Target, a thermonuclease family protein from Oricola cellulosilytica (possibly one domain of it): MPVCGSGRRFNCVVDGDTLWVDGEKIRVANIDAPEVRGRCGRESVLAAEATRRLGHLLDRKPISIRALGSDRFGRTLAVVATPDGDVGEALVRQQLAVRWRGRREPASTLCAG

Starting design, a 79-residue minibinder: MLEKVKEILAQFFGNNTDYYLYYIIEFESGGINIIRVSFVDKDGNYWVVEFDKDSLNSRILRRRRLSRRFRRRALRRLR

The site centers on a target strand running from Ile63 to Ala67, which pairs through backbone hydrogen bonds with Tyr22, Ile24 and Glu26 of the binder's first strand. Alongside, binder Arg36 forms a salt bridge with target Glu24, and binder Ser38 hydrogen-bonds to target Asp22. The binder's second helix reaches a target loop bearing Arg8, Phe10 and Asn11. All structures and all judgments of binding below are computed, not measured.

## Mutant 1

Binder Glu26 to Val and Phe27 to His alter the first strand, where Glu26 bonds to the backbone of target Ile65 and Ala67 and rests against Arg66, while Phe27 grazes Ala67. The mutant scores below the starting design. No reliable binding mode is predicted. Losing an acid beside Arg66 may matter, but either substitution could be responsible.

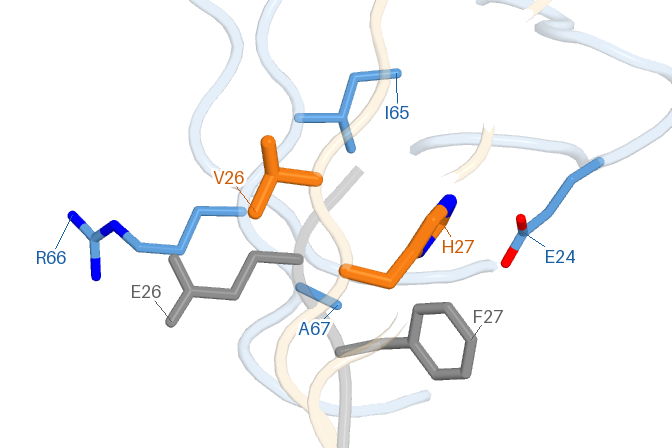
Binder Glu26 to Val and Phe27 to His near target Glu24, Ile65, Arg66 and Ala67, with old side chains gray, new ones orange and target residues blue. In every panel, a dashed line is a polar contact in that particular model; only those that persist from model to model count as bonds in the text.

## Mutant 2

In the binder's second helix, Leu78 to Glu replaces a residue that only brushes target Arg60. The score is essentially unchanged, and the starting design remains the running best. Glu78 finds no lasting partner despite the nearby positive charge, although binder Ala74 gains a backbone hydrogen bond to target Asn11.

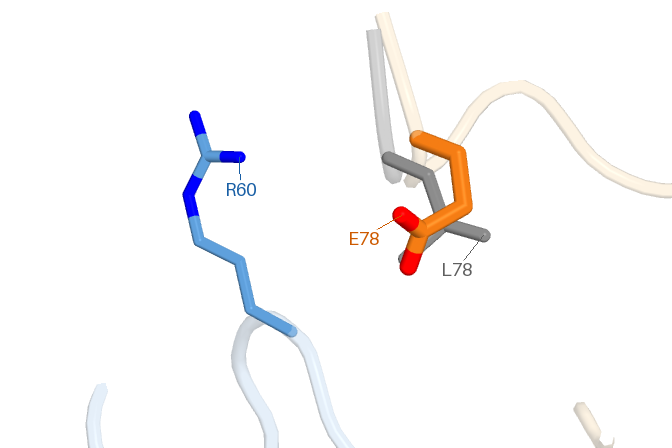
Binder Leu78 to Glu beside target Arg60.

## Mutant 3

Tyr22 to Phe and Glu26 to Ile change two binder residues that pair with the target strand, the first at Ile63 and the second at Ile65 and Ala67. This pair scores below the running best. The binder can no longer be placed with confidence. Glu26 is again missing, though the loss of the tyrosine hydroxyl cannot be ruled out as a cause.

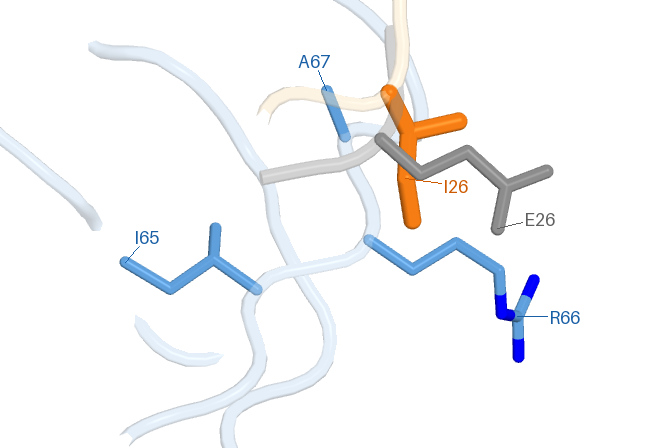
Binder Glu26 to Ile, overlaid on the earlier pose, with target Ile65, Arg66 and Ala67.

## Mutant 4

Binder Leu21 to Met, in the first strand, accompanies Ala74 to Glu, in the second helix. The old residues lightly touch target Pro62 and Asn11, respectively. The score falls below the running best. The predicted pose becomes uncertain, and such faint original contacts do not explain why or which substitution matters.

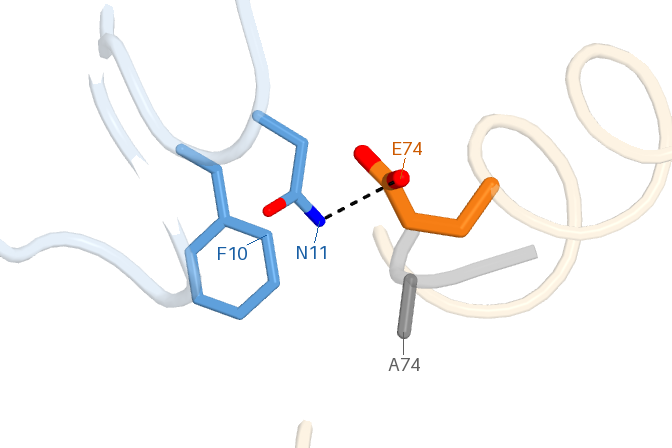
Binder Ala74 to Glu near target Phe10 and Asn11.

## Mutant 5

Leu78 to Val shortens the binder side chain that skims target Arg60. It scores level with the running best and is not kept. Valine makes the same marginal contact. With leucine, glutamate and valine scoring alike, this position appears to contribute little.

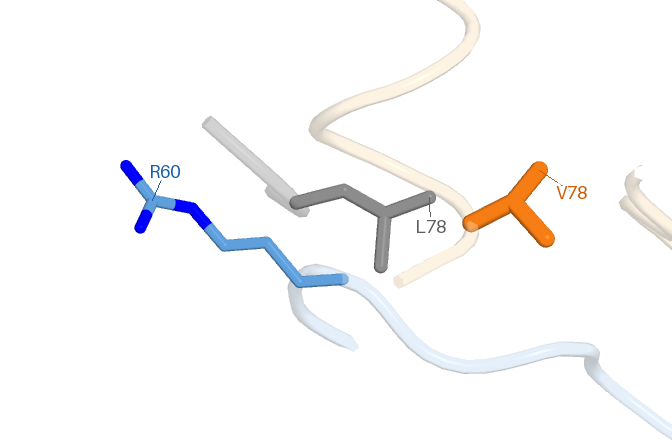
Binder Leu78 to Val beside target Arg60, with the old binder overlaid on the new pose.

## Mutant 6

Ala74 to Arg and Arg77 to Lys both lie in the binder's second helix. Ala74 grazes target Asn11, and Arg77 loosely meets Met1, Leu58, Arg60, Lys61 and Ile63. The score hardly moves, so neither is retained. Neither new side chain holds a target contact, suggesting that the original light touches add little at this stage.

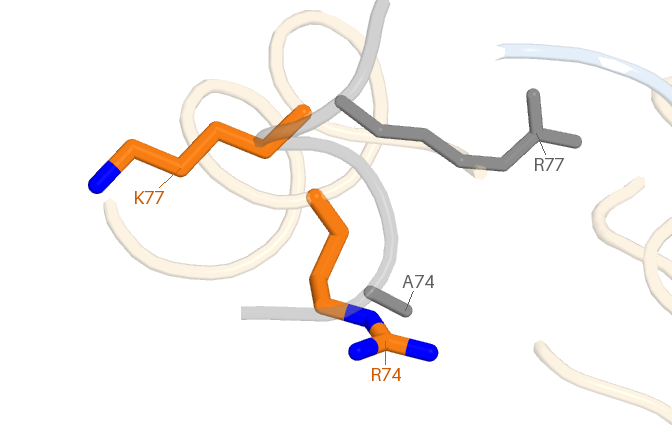
Binder Arg77 to Lys and Ala74 to Arg, with the old binder overlaid on the new pose and no target residue in range.

## Mutant 7

Binder Tyr22, paired with target Ile63, becomes Ile, and Glu26, paired with Ile65 and Ala67, becomes Gln. The result scores below the running best. No dependable pose emerges. Glutamine keeps the shape of glutamate without its charge, which hints that the charge matters, but the second substitution clouds the comparison.

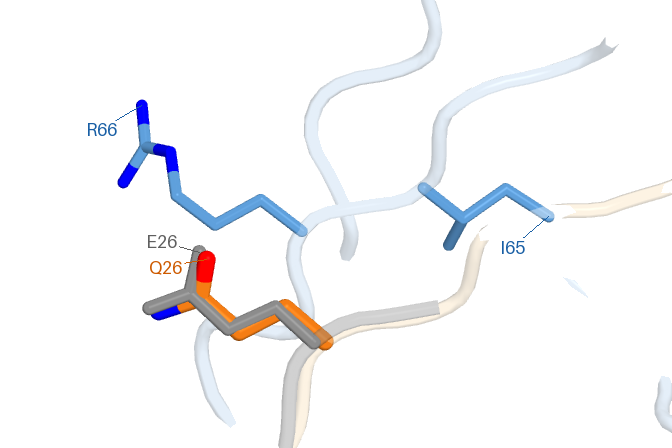
Binder Glu26 to Gln with target Ile65 and Arg66.

## Mutant 8

Glu26 to Leu is made alone, at the binder residue that bonds to target Ile65 and Ala67 and lies against Arg66. It scores below the running best. The predicted complex is again unreliable, this time through a single substitution. Leucine could make the same backbone bonds, so the glutamate side chain probably helps to position the strand, perhaps by attraction to Arg66. That fits all four replacements tried here.

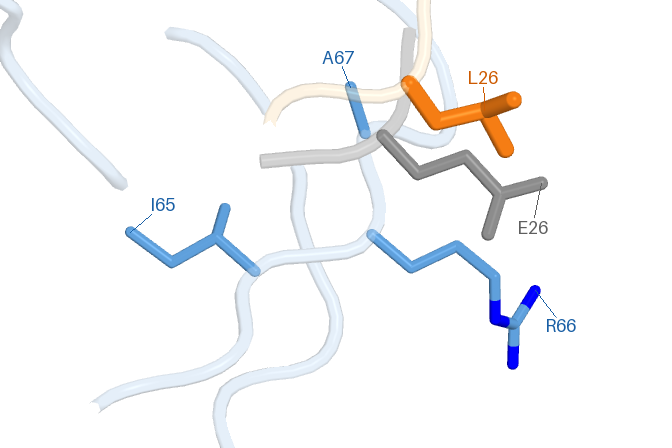
Binder Glu26 to Leu, overlaid on the earlier pose, with target Ile65, Arg66 and Ala67.

## Mutant 9

Tyr22 to Leu removes an aromatic ring from the binder residue whose backbone pairs with target Ile63. The mutant scores above the starting design and becomes the running best. Leu22 keeps the pairing, and binder Arg77 gains a hydrogen bond to the backbone of target Lys61. With no new side-chain contact at position 22, the benefit is probably indirect, perhaps through the seating of the strand.

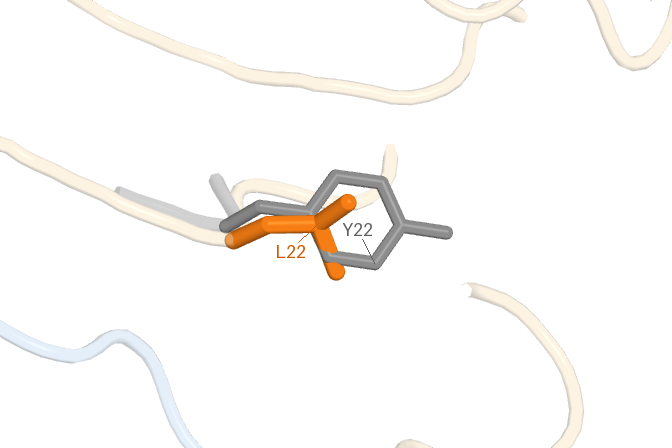
Binder Tyr22 to Leu, with no target residue close enough to draw.

## Mutant 10

Arg62 to Ser, in the binder's fourth strand, removes a charge that has no stable contact with the target. The score stays about the same, and Arg62 is retained. Serine is equally detached. Binder Arg77 loses its backbone bond with target Arg60 and its packing on Ile63, at no evident cost.

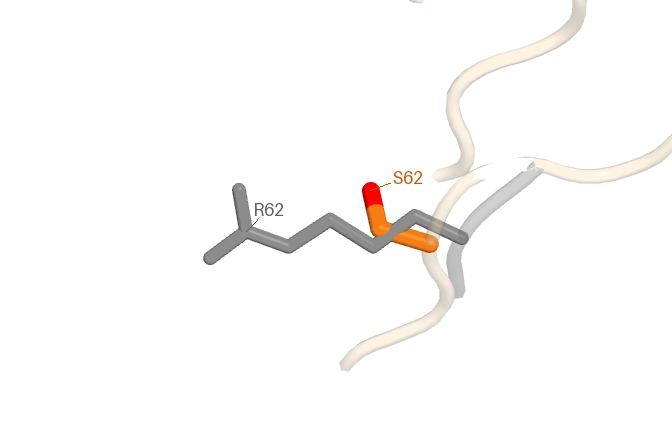
Binder Arg62 to Ser, with no target residue in range.

## Mutant 11

In the binder's third strand, Glu50 to Val replaces another residue with no persistent target partner. This mutant scores below the running best. Val50 makes no contact either, but binder Arg77 loses its hold on target Lys61 and Ile63. Binder Arg69 also leaves the like-charged target Arg8, which ought to help, so the contacts give no clear explanation.

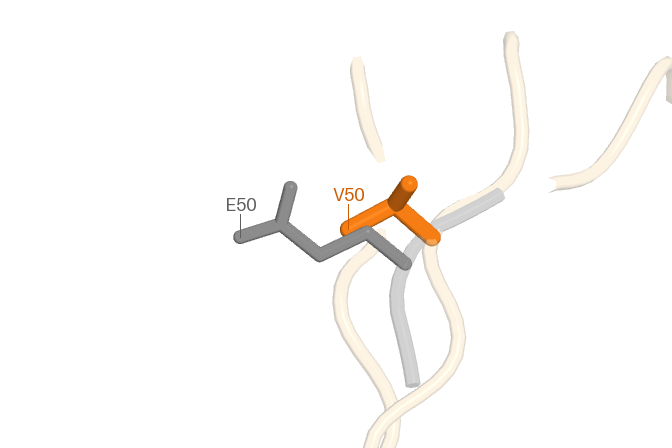
Binder Glu50 to Val, with no target residue near enough to show.

## Mutant 12

Binder Tyr23 to Ala is combined with Val48 to Ile. Tyr23, in the first strand, packs against target Met1, Asn11, Val21, Asp22 and Ile63 and hydrogen-bonds to Asn11, while Val48, in the third, just reaches Asp22. The pair scores above the running best, and both are carried forward.

Ala23 touches the target only lightly, and Ile48 packs on Asp22. Binder Tyr46 now hydrogen-bonds to target Asn11 and, with binder Ala74, packs on Phe10, although binder Arg77 loses bonds to target Leu58 and Arg60. Removing the bulky ring may let neighboring residues settle onto the target, but the two substitutions cannot be credited separately.

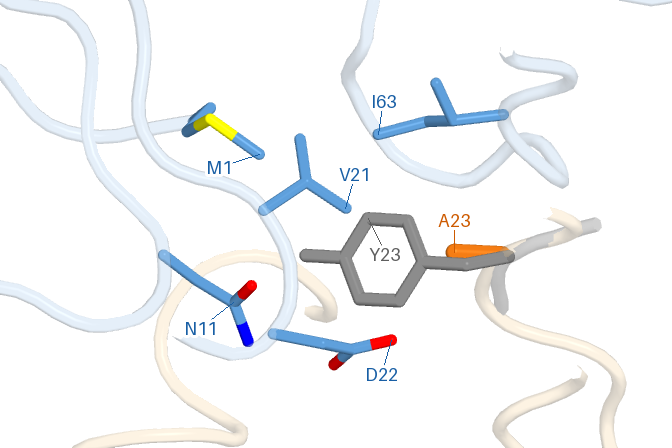
Binder Tyr23 to Ala among target Met1, Asn11, Val21, Asp22 and Ile63.

## Mutant 13

Ile25 to Leu moves the branch point of a first-strand binder side chain that packs on target Ile65. It scores on a par with the running best and is not adopted. Leucine preserves this hydrophobic contact. Binder Arg77 regains a bond to target Leu58, while binder Tyr46 and Ala74 leave Phe10 and Ala74 loses its bond to Asn11, changes that may offset one another.

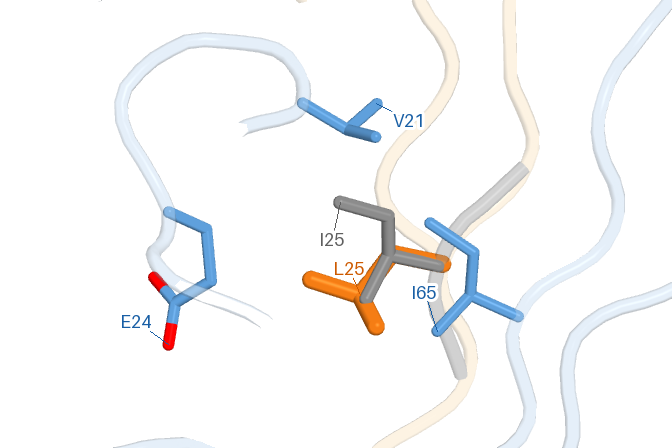
Binder Ile25 to Leu with target Val21, Glu24 and Ile65.

## Mutant 14

Binder Leu21 to Val trims a side chain that now packs on target Pro62. No real difference in score results, and leucine stays. The shorter valine only grazes the proline, so close packing here seems dispensable.

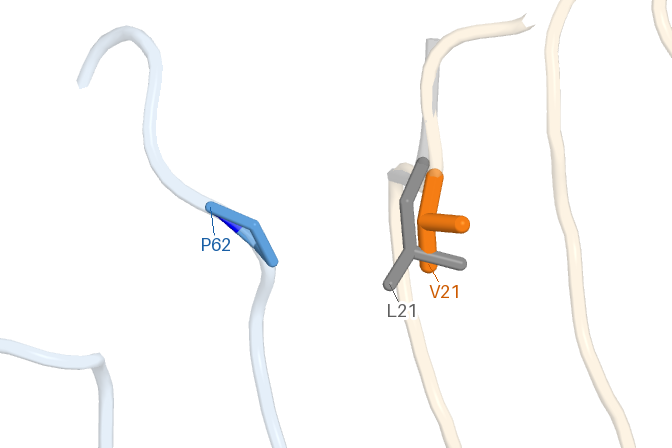
Binder Leu21 to Val beside target Pro62.

## Mutant 15

Leu22 to Glu and Ala23 to Leu alter adjacent binder residues. Leu22 pairs with target Ile63, and Ala23 sits lightly against Val21, Asp22 and Ile63. The mutant scores far below the running best.

The pose shifts, with Glu22 hydrogen-bonding to target Asn11 and Leu23 making only glancing contacts. Binder Glu26 now pairs with target Ile63 and loses Ala67, and binder Ile24 loses its bond to Ile65. The strand has slipped out of register, possibly because of the new charge, the added bulk or both.

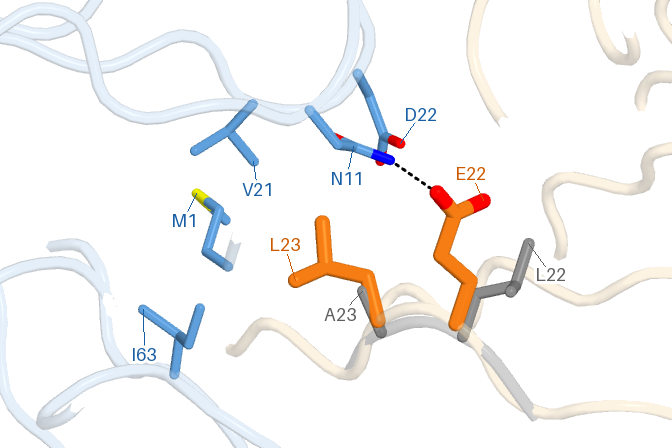
Binder Ala23 to Leu and Leu22 to Glu with target Met1, Asn11, Val21, Asp22 and Ile63, the old binder overlaid on the new pose.

## Mutant 16

Binder Ala23 to Phe is paired with Ile48 to Arg. Ala23 skims target Val21, Asp22 and Ile63, and Ile48 packs on Asp22. The score lands far below the running best.

Phe23 packs on target Asn11, Val21, Asp22 and Ile63, Arg48 forms a salt bridge with Asp22, and binder Arg73 meets Phe10. However, binder Tyr46 loses both Phe10 and Asn11, and binder Leu66 loses Phe10. The larger side chains probably displace more useful contacts than they supply, though their separate effects are unknown.

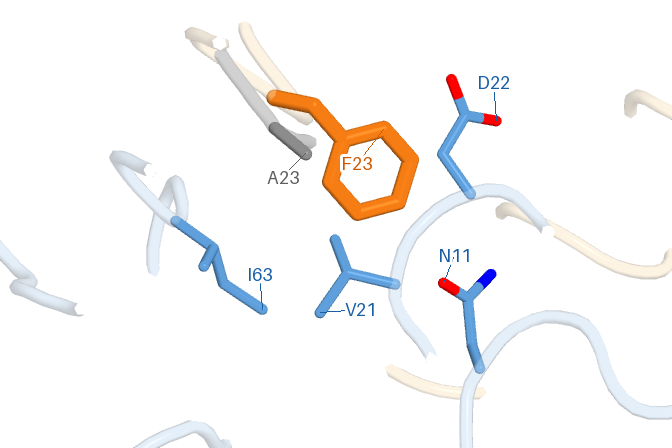
Binder Ala23 to Phe among target Asn11, Val21, Asp22 and Ile63.

## Mutant 17

Phe13 to Leu, at a position in the binder's first helix with no steady target contact, accompanies Ile25 to Leu, at the residue packed on target Ile65. Together they score above the running best, and both are kept.

Leu13 stays off the target and Leu25 still packs on Ile65. Binder Tyr46 and Ala74 leave target Phe10, and binder Arg69 approaches target Arg8, so the contacts do not explain the gain. Since Ile25 to Leu alone is neutral, Leu13 appears to make the difference, at least alongside Leu25, perhaps through packing within the binder.

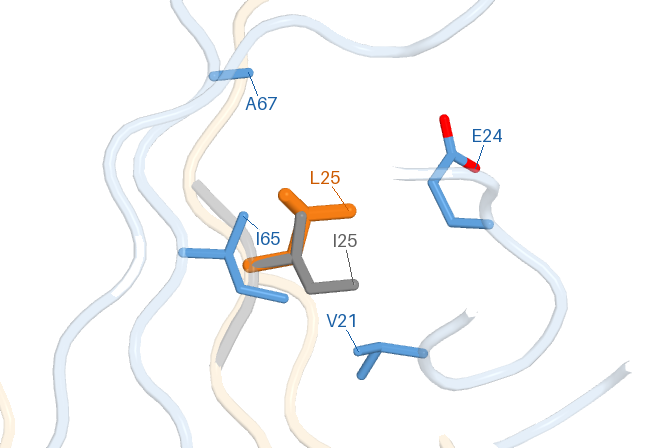
Binder Ile25 to Leu with target Val21, Glu24, Ile65 and Ala67.

## Mutant 18

Lys4 to Glu reverses a charge in the binder's first helix, at a residue with no lasting target contact. It scores above the running best and takes its place. Glu4 is also off the interface, yet binder Tyr46 and Ala74 return to target Phe10, Ala74 bonds to Asn11 again, and binder Arg69 moves away from target Arg8. A less positive binder may suit this partly basic site, or the acid may stabilize the start of the helix.

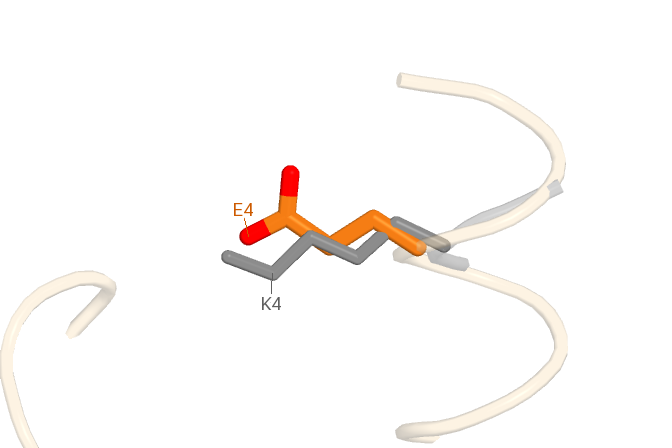
Binder Lys4 to Glu, with no target residue close enough to draw.

## Mutant 19

Leu21 to Ile swaps one isomer for another where the binder packs on target Pro62. This mutant scores below the running best and is set aside. Ile21 still packs on Pro62, joined by binder Leu2, and binder Arg79 bonds to target Arg60. However, binder Ala74 loses target Phe10 and Asn11, and binder Arg77 loses Asn11. A displaced second helix may be the cost, though branching alone is an unlikely cause, given the earlier tolerance of valine.

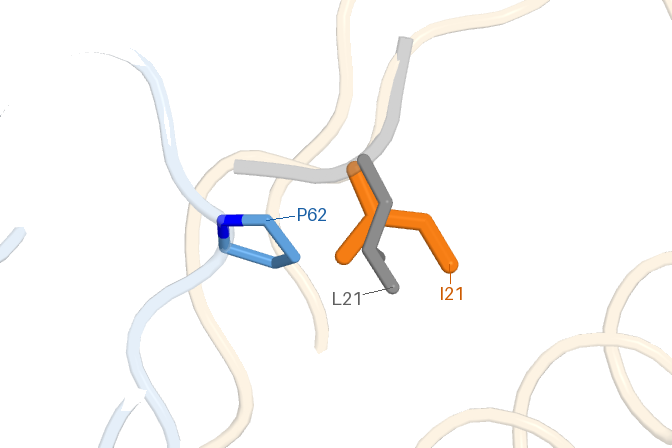
Binder Leu21 to Ile beside target Pro62.

## The final design and what the target favors

The best design overall is mutant 18: MLEEVKEILAQFLGNNTDYYLLAILEFESGGINIIRVSFVDKDGNYWIVEFDKDSLNSRILRRRRLSRRFRRRALRRLR

It carries Lys4 to Glu, Phe13 to Leu, Tyr22 to Leu, Tyr23 to Ala, Ile25 to Leu and Val48 to Ile. It scores far above the starting design, and its interface is predicted with confidence.

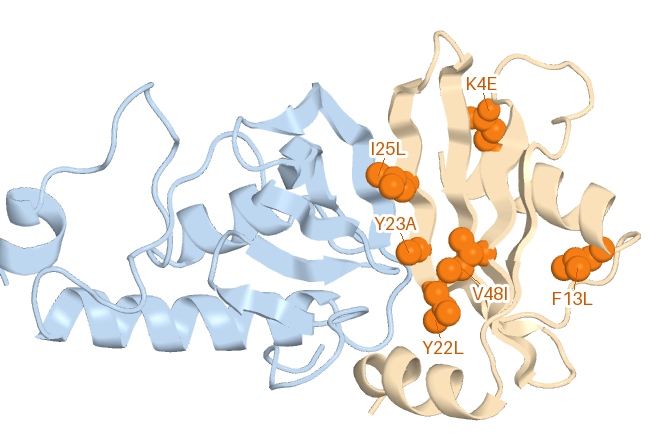
The final complex, with the target pale blue, the binder pale orange and side chains that differ from the start as orange spheres.

The predictions favor a binder strand held in register, with positions 22, 24 and 26 bonded to the backbone of target Ile63, Ile65 and Ala67. Along it they prefer leucine at 21 against target Pro62, leucine at 22, an aliphatic side chain at 25 against target Ile65, and glutamate at 26. They also favor a small residue at 23 together with isoleucine at 48.

Around this strand, the modelled interface uses binder Arg36 for a salt bridge to target Glu24, and binder Ser38 and Tyr46 for hydrogen bonds to target Asp22, with Tyr46 also reaching Asn11. Binder Tyr46, Leu66, Phe70 and Ala74 give target Phe10 a largely nonpolar surface, and binder Arg77 bonds to the backbone of target Leu58 and Lys61. Away from the interface, binder Glu4, Leu13 and Glu50 are preferred, while positions 62 and 78 tolerate the changes tried.

The predictions disfavor replacing binder Glu26, placing isoleucine at 21 or valine at 50, and combining a bulky residue at 23 with a charge at 22 or 48, even when that yields a new hydrogen bond or salt bridge.